# Mutating a minibinder against an ABC transporter permease from Bacillus toyonensis

Target sequence: MADSTKASGFRALASFIQPVFASFPLKLMFMNVQFDLKKEYELPSTFVPKSGGVYTVSANAAFNPENLTKNSLVILNIHVNDILVATNNELFVSGMGTLIIEVNTIIQLKAKDRVEVFILALDNGRVFPASSSSSFMTSFQAIRSPSPL

Starting minibinder: MKFRRKLSFSELFNLFAAYLMDDAGMSISEIMEIYEVIADRKPNVKTNEELVELMEEVLEEYLQ

In silico complex, binder last:
């Protein structure tokens, strides 16, 4: 039975430190679910919409490299069905505390599409968890726009 | 931890790696060494339960 509501949205936070290996993509895990209106978020990492539509999808990650004394490149990506659909890169600058990198997109999705977030860093480092008071650190969220039709 | 679906090797290893870093205090280099041993032995393993047992076995060997 299809869900009769039109509302769709979720938000999940990272709940533990995630090590990132130099040049090796990490599929980020977000296991602290804040809300999930249509039960579309599959732990630990994957948004699976139940219906087609236009979605705003975004993620953010708090990262620092092991070596805080040099600059380091960080890339945050959104994949749909293992295909890159959004990317952002940022430079961790020597002397920063923690880099917050964000990526977002507005994209048409079909039911059962699989949406996941990957981080890729030039150097070894770590992603930090978030809490409800610091959700800007590392979170993954989406919302479905109302259909004009 | 219980999930609605079977986790891939990389997902299971990423959970294990987080544990190694937080609880065992391992460096990223040490975790990569453990990864390579596990990956070498993985072809002999059929289930996620066996894979978790392998990960624990390799950790025990490493910590001797």
């Amino acid at each position: 039975m299809a869900d009769s509501t039109k509302a769709s949205g979720f938000r999940a936070l990272a709940s533990f430190i995630q090590p990132v290996f130099a040049s090796f993509p990490l599929k980020l895990m977000f296991m602290n679910v804040q809300f999930d209106l249509k039960k579309e978020y599959e732990l630990p990492s994957t948004f699976v919409p139940k219906s087609g539509g236009v979605y705003t999808v975004s993620a953010n990650a708090a990262f620092n490299p092991e070596n805080l004394t040099k600059n380091s490149l960080v890339i945050l990506n959104i994949h749909v069905n293992d295909i890159l659909v959004a990317t952002n890169n940022e430079l961790f600058v020597s002397g920063m505390g923690t880099l917050i990198i964000e990526v977002n997109t507005i994209i048409q999705l079909k039911a059962k599409d699989r949406v996941e977030v990957f981080i890729l860093a030039l150097d070894n480092g770590r992603v930090f968890p978030a809490s409800s008071s610091s959700s800007f650190m590392t979170s993954f969220q989406a919302i479905r726009s109302p259909s004009p039709l | 931890m219980k999930f609605r679906r079977k986790l891939s090797f990389s997902e299971l290893f990423n959970l294990f790696a987080a544990y190694l870093m937080d609880d065992a205090g391992m460096s990223i280099s040490e975790i990569m060494e453990i990864y390579e041993v596990i990956a070498d032995r993985k072809p002999n393993v059929k289930t996620n339960e066996e894979l978790v047992e392998l990960m624990e076995e390799v950790l025990e060997e490493y910590l001797q």

All structures and binding outcomes described here were predicted by computation, and none was measured in an assay.

## Asn14Met

Against the starting design, the first reference, Asn14Met left predicted binding about the same. In the binder's first helix, Asn14 had touched the target's Leu26. Methionine also reached Phe16, Gln18, Pro19 and Met29, but the wider contact brought no clear benefit, and the mutation was dropped.

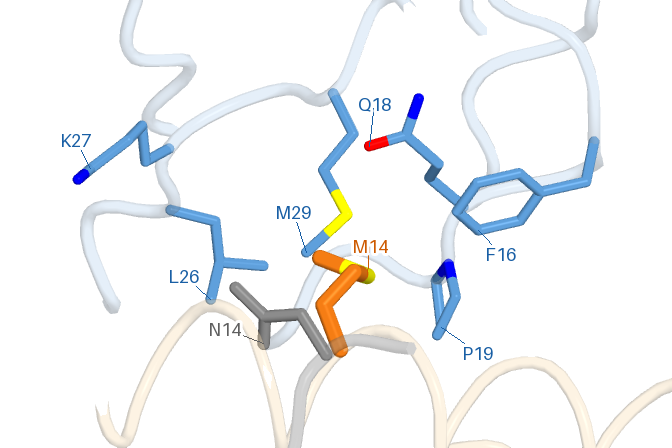
Asn14Met near the target's Phe16, Pro19, Leu26 and Met29, with the old side chain gray, the new one orange and target residues blue. Only one of the repeated predictions is pictured each time, with dashes for its possible hydrogen bonds; only those that persist from model to model count as bonds in the text.

## Arg4Met, Leu7Val and Glu11Gln

These mutations were predicted to diminish binding sharply, and the mutant could not be placed reliably. In the reference, the binder's Arg4 hydrogen-bonded to the target's Tyr41 backbone, Leu7 rested on Pro44, and Glu11 formed a salt bridge with Lys27 and a hydrogen bond with Ser45. Losing that salt bridge may have mattered, though no mutation was tested alone.

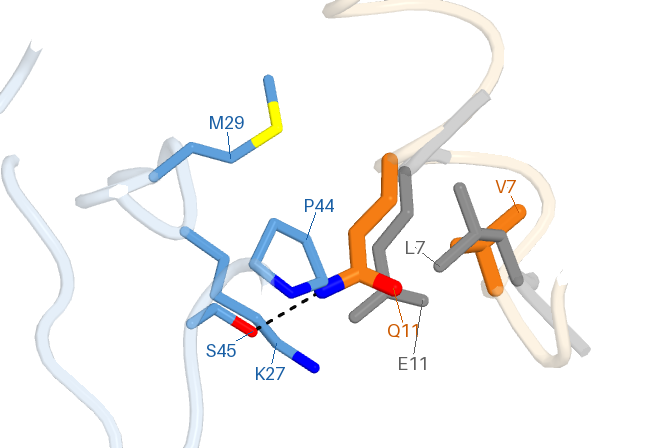
Glu11Gln and Leu7Val beside the target's Lys27, Met29, Pro44 and Ser45.

## Leu15Ile

The predicted effect of Leu15Ile was negative. The binder's Leu15 had nestled against the target's Phe16 and Met29, whereas the mutant had no dependable pose. Since the two side chains are equally large and similarly hydrophobic, shape probably mattered here.

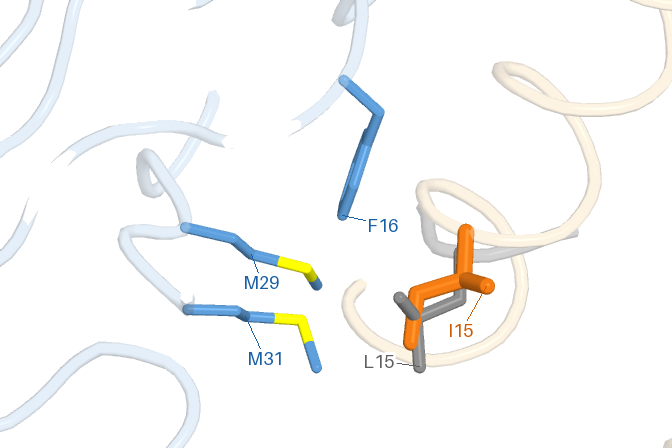
Leu15Ile with the target's Phe16, Met29 and Met31.

## Met21Asp

Met21Asp was predicted to boost binding, and this mutant became the reference. Methionine, in the first helix, had leaned on the target's Pro19. Aspartate formed a salt bridge with the target's Arg126, and the binder's Ile28 gained contact with both target residues. Pairing with arginine's positive charge was the likely benefit.

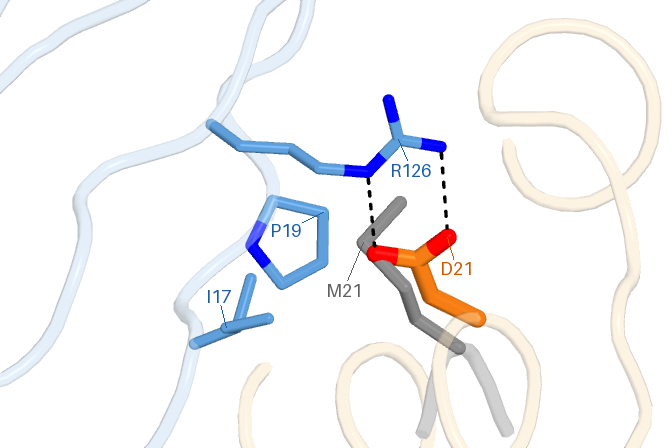
Met21Asp beside the target's Ile17, Pro19 and Arg126.

## Met32Arg

The predicted effect of Met32Arg, in the second helix, was positive, so it was carried forward. Like methionine, arginine lay against the target's Phe21, but it added a hydrogen bond to the Ala22 backbone. The binder's Tyr35 also reached Phe21. A long side chain with a polar tip may suit this spot, covering the ring while leaving its end free to meet water or backbone.

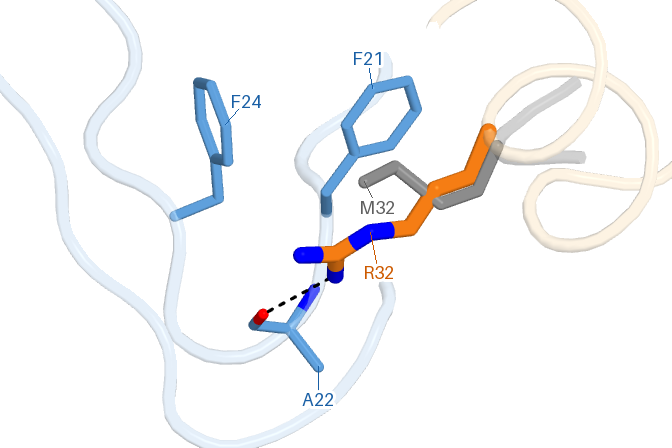
Met32Arg near the target's Phe21, Ala22 and Phe24.

## Leu15Phe, Asp22Asn and Ala39Arg

Together, these were predicted to boost binding, and all entered the reference. The binder's Phe15 kept leucine's contacts with the target's Phe16 and Met29 and extended to Met31 and Pro44. Asp22 had lacked a lasting partner, whereas Asn22 hydrogen-bonded to the target's Ile17 backbone, which its amide can do as a donor. Position 39 made no persistent contact before or after. Both the larger hydrophobic side chain and the new bond were plausible contributors.

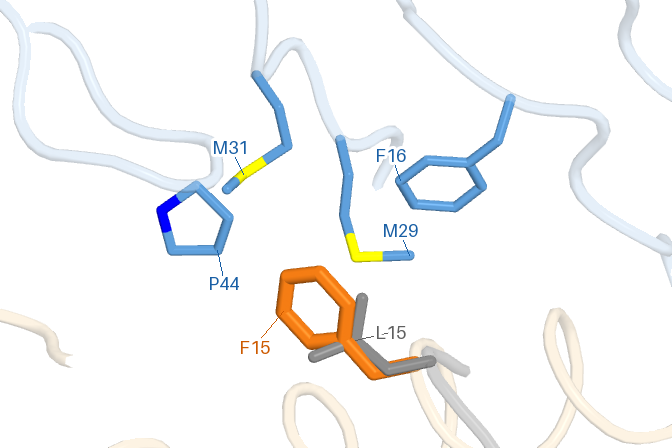
Leu15Phe among the target's Phe16, Met29, Met31 and Pro44.

## Glu11Arg and Asn22Glu

This pair had a strongly negative predicted effect. The binder's Arg11 gained a salt bridge with the target's Glu116 and hydrogen-bonded to Ser45 and Thr46, but it gave up glutamate's pairing with Lys27 and brought positive charge near Lys27 and Arg114. Glu22 retained a hydrogen bond to the target's Ile17 backbone. Meanwhile, the binder's Phe3 lost its hold on Met31, Leu43 and Pro44. Repulsion and a loosened N-terminal loop may have outweighed the new bonds.

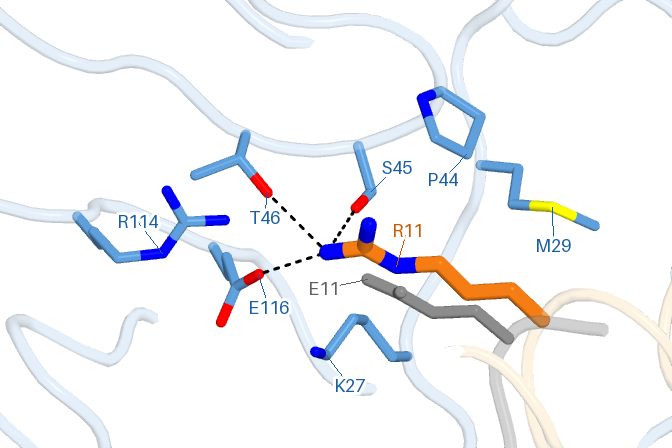
Glu11Arg surrounded by the target's Lys27, Ser45, Thr46, Arg114 and Glu116.

## Arg32Glu

Predicted binding barely changed with Arg32Glu, and the reference kept arginine. Glutamate still lay on the target's Phe21 but lacked the hydrogen bond to Ala22. Neither that bond nor a positive charge therefore seemed essential, and arginine's earlier advantage over methionine may have reflected polarity more generally.

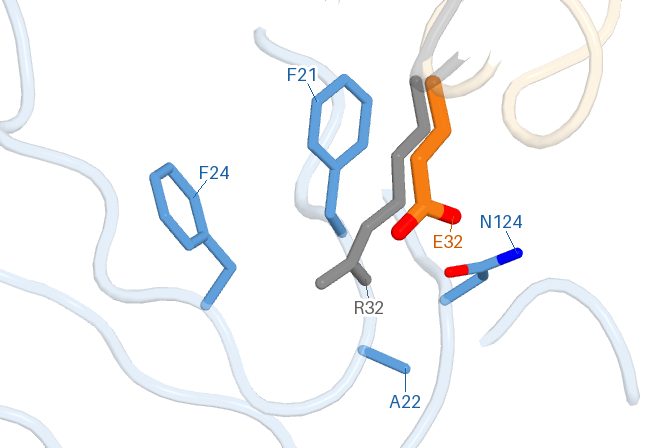
Arg32Glu beside the target's Phe21, Ala22, Phe24 and Asn124.

## Arg5Glu, Asn14Asp and Ile28Gly

A steep drop in binding was predicted for this mutant, whose position on the target was uncertain. The binder's Arg5 had paired with the target's Glu42, which glutamate would be expected to repel. Asn14 had touched the target's Leu26 and Met29, poor partners for a charge. Ile28 had fitted against the target's Pro19, Phe21, Glu66 and Asn124 to Arg126, and glycine has no side chain to fill that space. Any of these changes could have contributed.

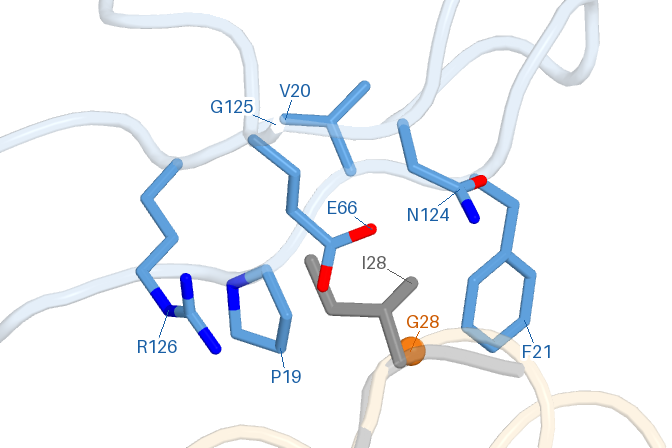
Ile28Gly, laid onto the earlier design's pose, near the target's Pro19, Phe21, Glu66 and Arg126.

## Ala17Ser

The predicted effect of Ala17Ser was neutral, and it was not kept. The binder's alanine only grazed the target's Pro19, and serine brushed Pro19 and Phe21. The added hydroxyl apparently found nothing useful to do.

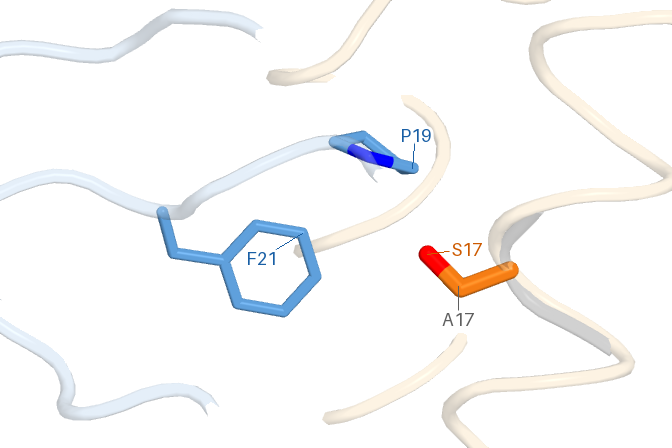
Ala17Ser next to the target's Pro19 and Phe21.

## Asn14Asp, Ala18Asn and Asn22Ser

These first-helix mutations were predicted to diminish binding. The binder's Asp14 kept the target's Met29 but lost Leu26. Asn18 stayed on Phe16, as alanine had, and hydrogen-bonded to the Ile17 backbone, while Ser22 lost its own bond there. The binder's Phe13, Phe15 and Ile28 also lost contact with the target's Phe21, Pro44 and Pro19, respectively, suggesting a poorer overall fit.

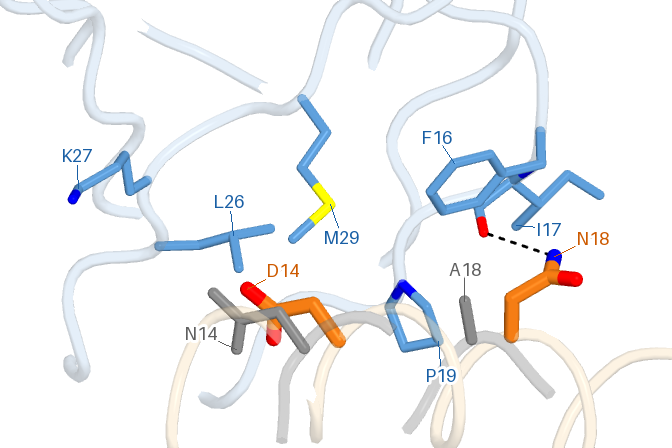
Asn14Asp and Ala18Asn near the target's Phe16, Ile17, Leu26 and Met29.

## Arg4Lys

Arg4Lys made little difference to predicted binding and was set aside. In the reference, this binder loop residue only skimmed the target's Lys39, Tyr41 and Glu42, and lysine had no consistent partner. There was probably little to lose.

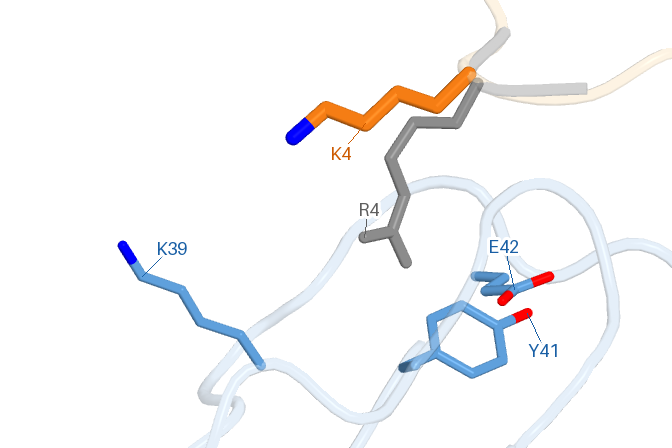
Arg4Lys near the target's Lys39, Tyr41 and Glu42.

## Asp21Glu

Binding was predicted to hold steady with Asp21Glu, so aspartate stayed. Glutamate preserved the Pro19 contact and Arg126 salt bridge on the target and also reached Ile17, although the binder's Arg5 lost its pairing with Glu42. Negative charge seemed more important than length at position 21.

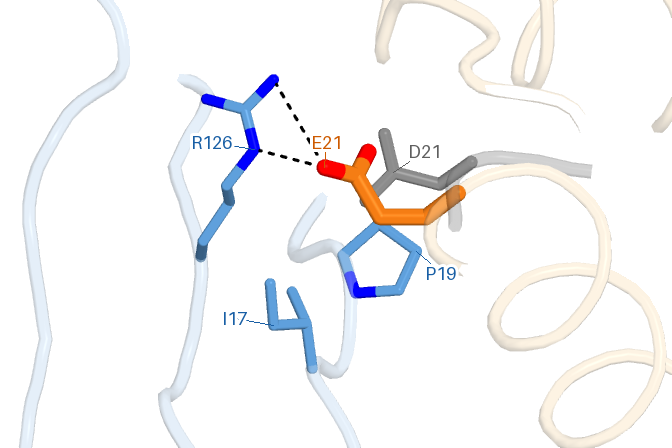
Asp21Glu with the target's Ile17, Pro19 and Arg126.

## Asn22Leu, Ile28Phe and Arg32Leu

The predicted effect of this set was negative. The binder's Leu22 and Leu32 touched the target's Ile17 and Phe21, respectively, but could not make their predecessors' hydrogen bonds. Phe28 met the same target residues as isoleucine, while the binder's Phe13 and Tyr35 lost contact with Phe21. Crowding by the new ring or the loss of polar groups could explain the result.

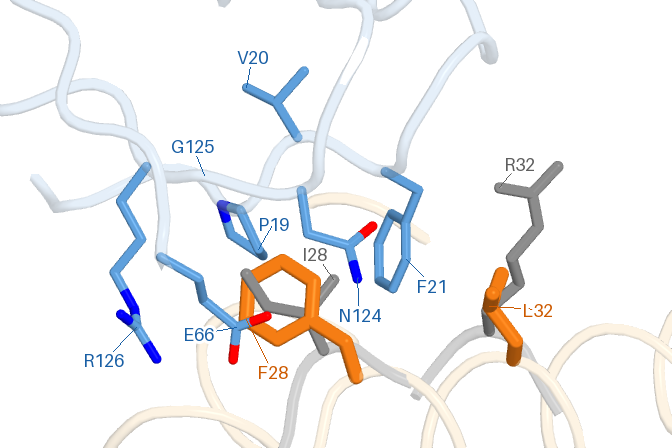
Ile28Phe and Arg32Leu around the target's Pro19, Phe21, Glu66 and Arg126.

## Phe15His and Ile31Arg

These mutations were predicted to diminish binding greatly, and no trustworthy pose emerged. The binder's Phe15 had occupied the target's hydrophobic patch around Phe16 and Met29, and Ile31 had rested on Phe21. Both replacements were more polar, so the cost of shielding them from water was a possible cause.

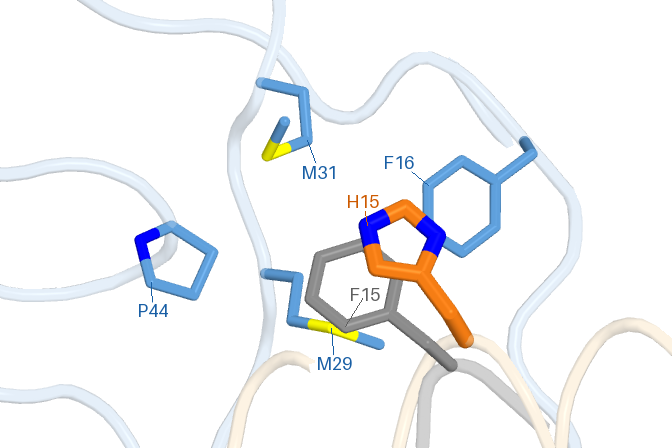
Phe15His, laid onto the earlier design's pose, among the target's Phe16, Met29, Met31 and Pro44.

## Arg4His and Phe15Val

This pair's predicted effect was roughly neutral, and the reference stood. Of phenylalanine's target partners, Val15 kept only Met29. The binder's His4, however, engaged the target more closely than arginine had, touching Glu42 and Leu43 and hydrogen-bonding to the Leu43 backbone. Arg5 also gained a salt bridge with the target's Glu116. Gains in the loop may have offset losses in the helix.

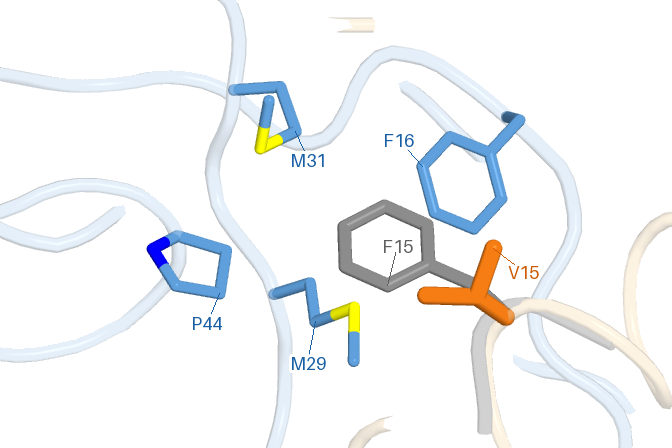
Phe15Val facing the target's Phe16, Met29, Met31 and Pro44.

## Phe13Tyr and Phe15Met

This mutant was predicted to bind less well than the reference. The binder's Tyr13 touched the target's Phe21, as phenylalanine had. Met15 retained the target's Met29 and Pro44 but lost Phe16 and Met31. Reduced coverage without a compensating gain may have been responsible, though the tyrosine could not be ruled out.

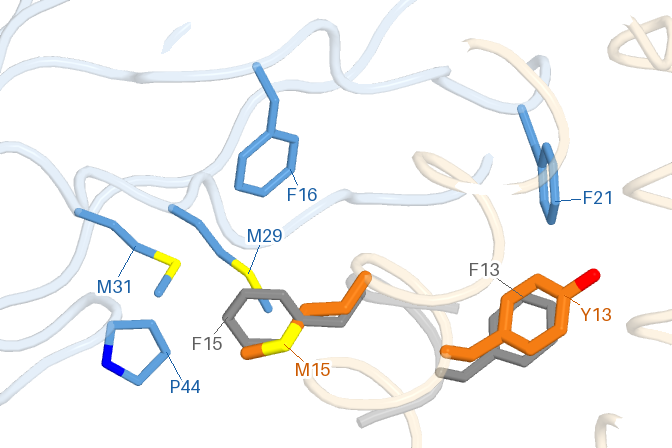
Phe15Met and Phe13Tyr with the target's Phe16, Phe21, Met29, Met31 and Pro44.

## Phe9Arg and Ile28Val

The predicted effect of this pair was positive, and it became the reference. Binder position 9 had no regular target contact with either side chain. Val28 kept isoleucine's partners except Gly125 and added a backbone hydrogen bond with the target's Glu66. The binder's Met26 gained a backbone bond with Arg126, and Ile31 reached Pro19. The smaller valine may have let the second helix sit closer, but its contribution was not separated from that of Arg9.

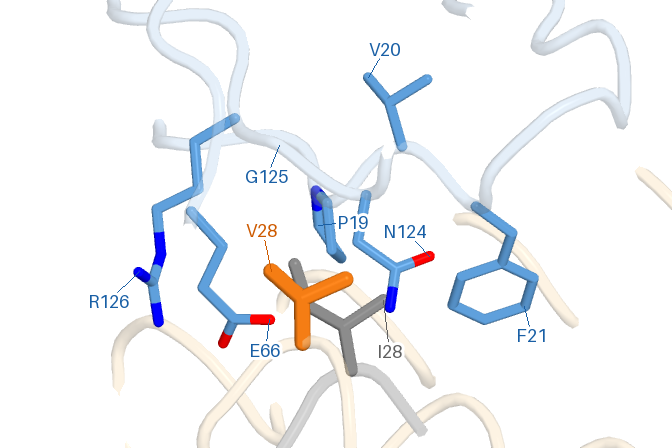
Ile28Val among the target's Pro19, Phe21, Glu66, Asn124, Gly125 and Arg126.

## The final design

The best design carried Phe9Arg, Leu15Phe, Met21Asp, Asp22Asn, Ile28Val, Met32Arg and Ala39Arg. It was predicted to bind far better than the starting design, with a confidently modelled interface.

Final sequence: MKFRRKLSRSELFNFFAAYLDNDAGMSVSEIREIYEVIRDRKPNVKTNEELVELMEEVLEEYLQ

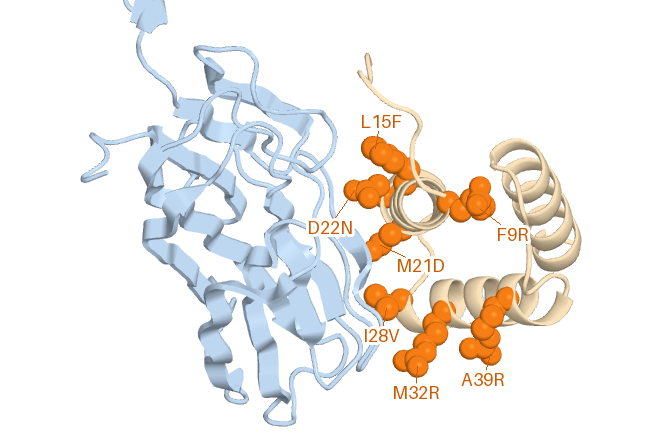
The final complex, with the target pale blue, the binder pale orange and side chains that differ from the start as orange spheres.

## What the predictions favor

The predictions favored covering two hydrophobic areas of the target. The binder's Phe15 spanned Phe16, Met29, Met31 and Pro44, supported by Phe3, Leu7 and Ala18. Its Phe13, Val28, Ile31, Arg32 and Tyr35 gathered around the target's Phe21. Position 28 appeared to suit a compact hydrophobic side chain, and position 32 a long polar one of either charge.

Around these areas, the clearest preference was for an acidic residue at binder position 21, facing the target's Arg126. The best design also paired Glu11 with the target's Lys27, Arg5 with Glu42 and Asn22 with the Ile17 backbone. Positions 4 and 17 tolerated conservative changes.

Isoleucine at binder position 15 was disfavored on its own. Evidence from combined mutations also argued, less firmly, against removing the negative charge at 11, placing aspartate at 14, putting polar residues at 15 or 31, and using glycine or phenylalanine at 28.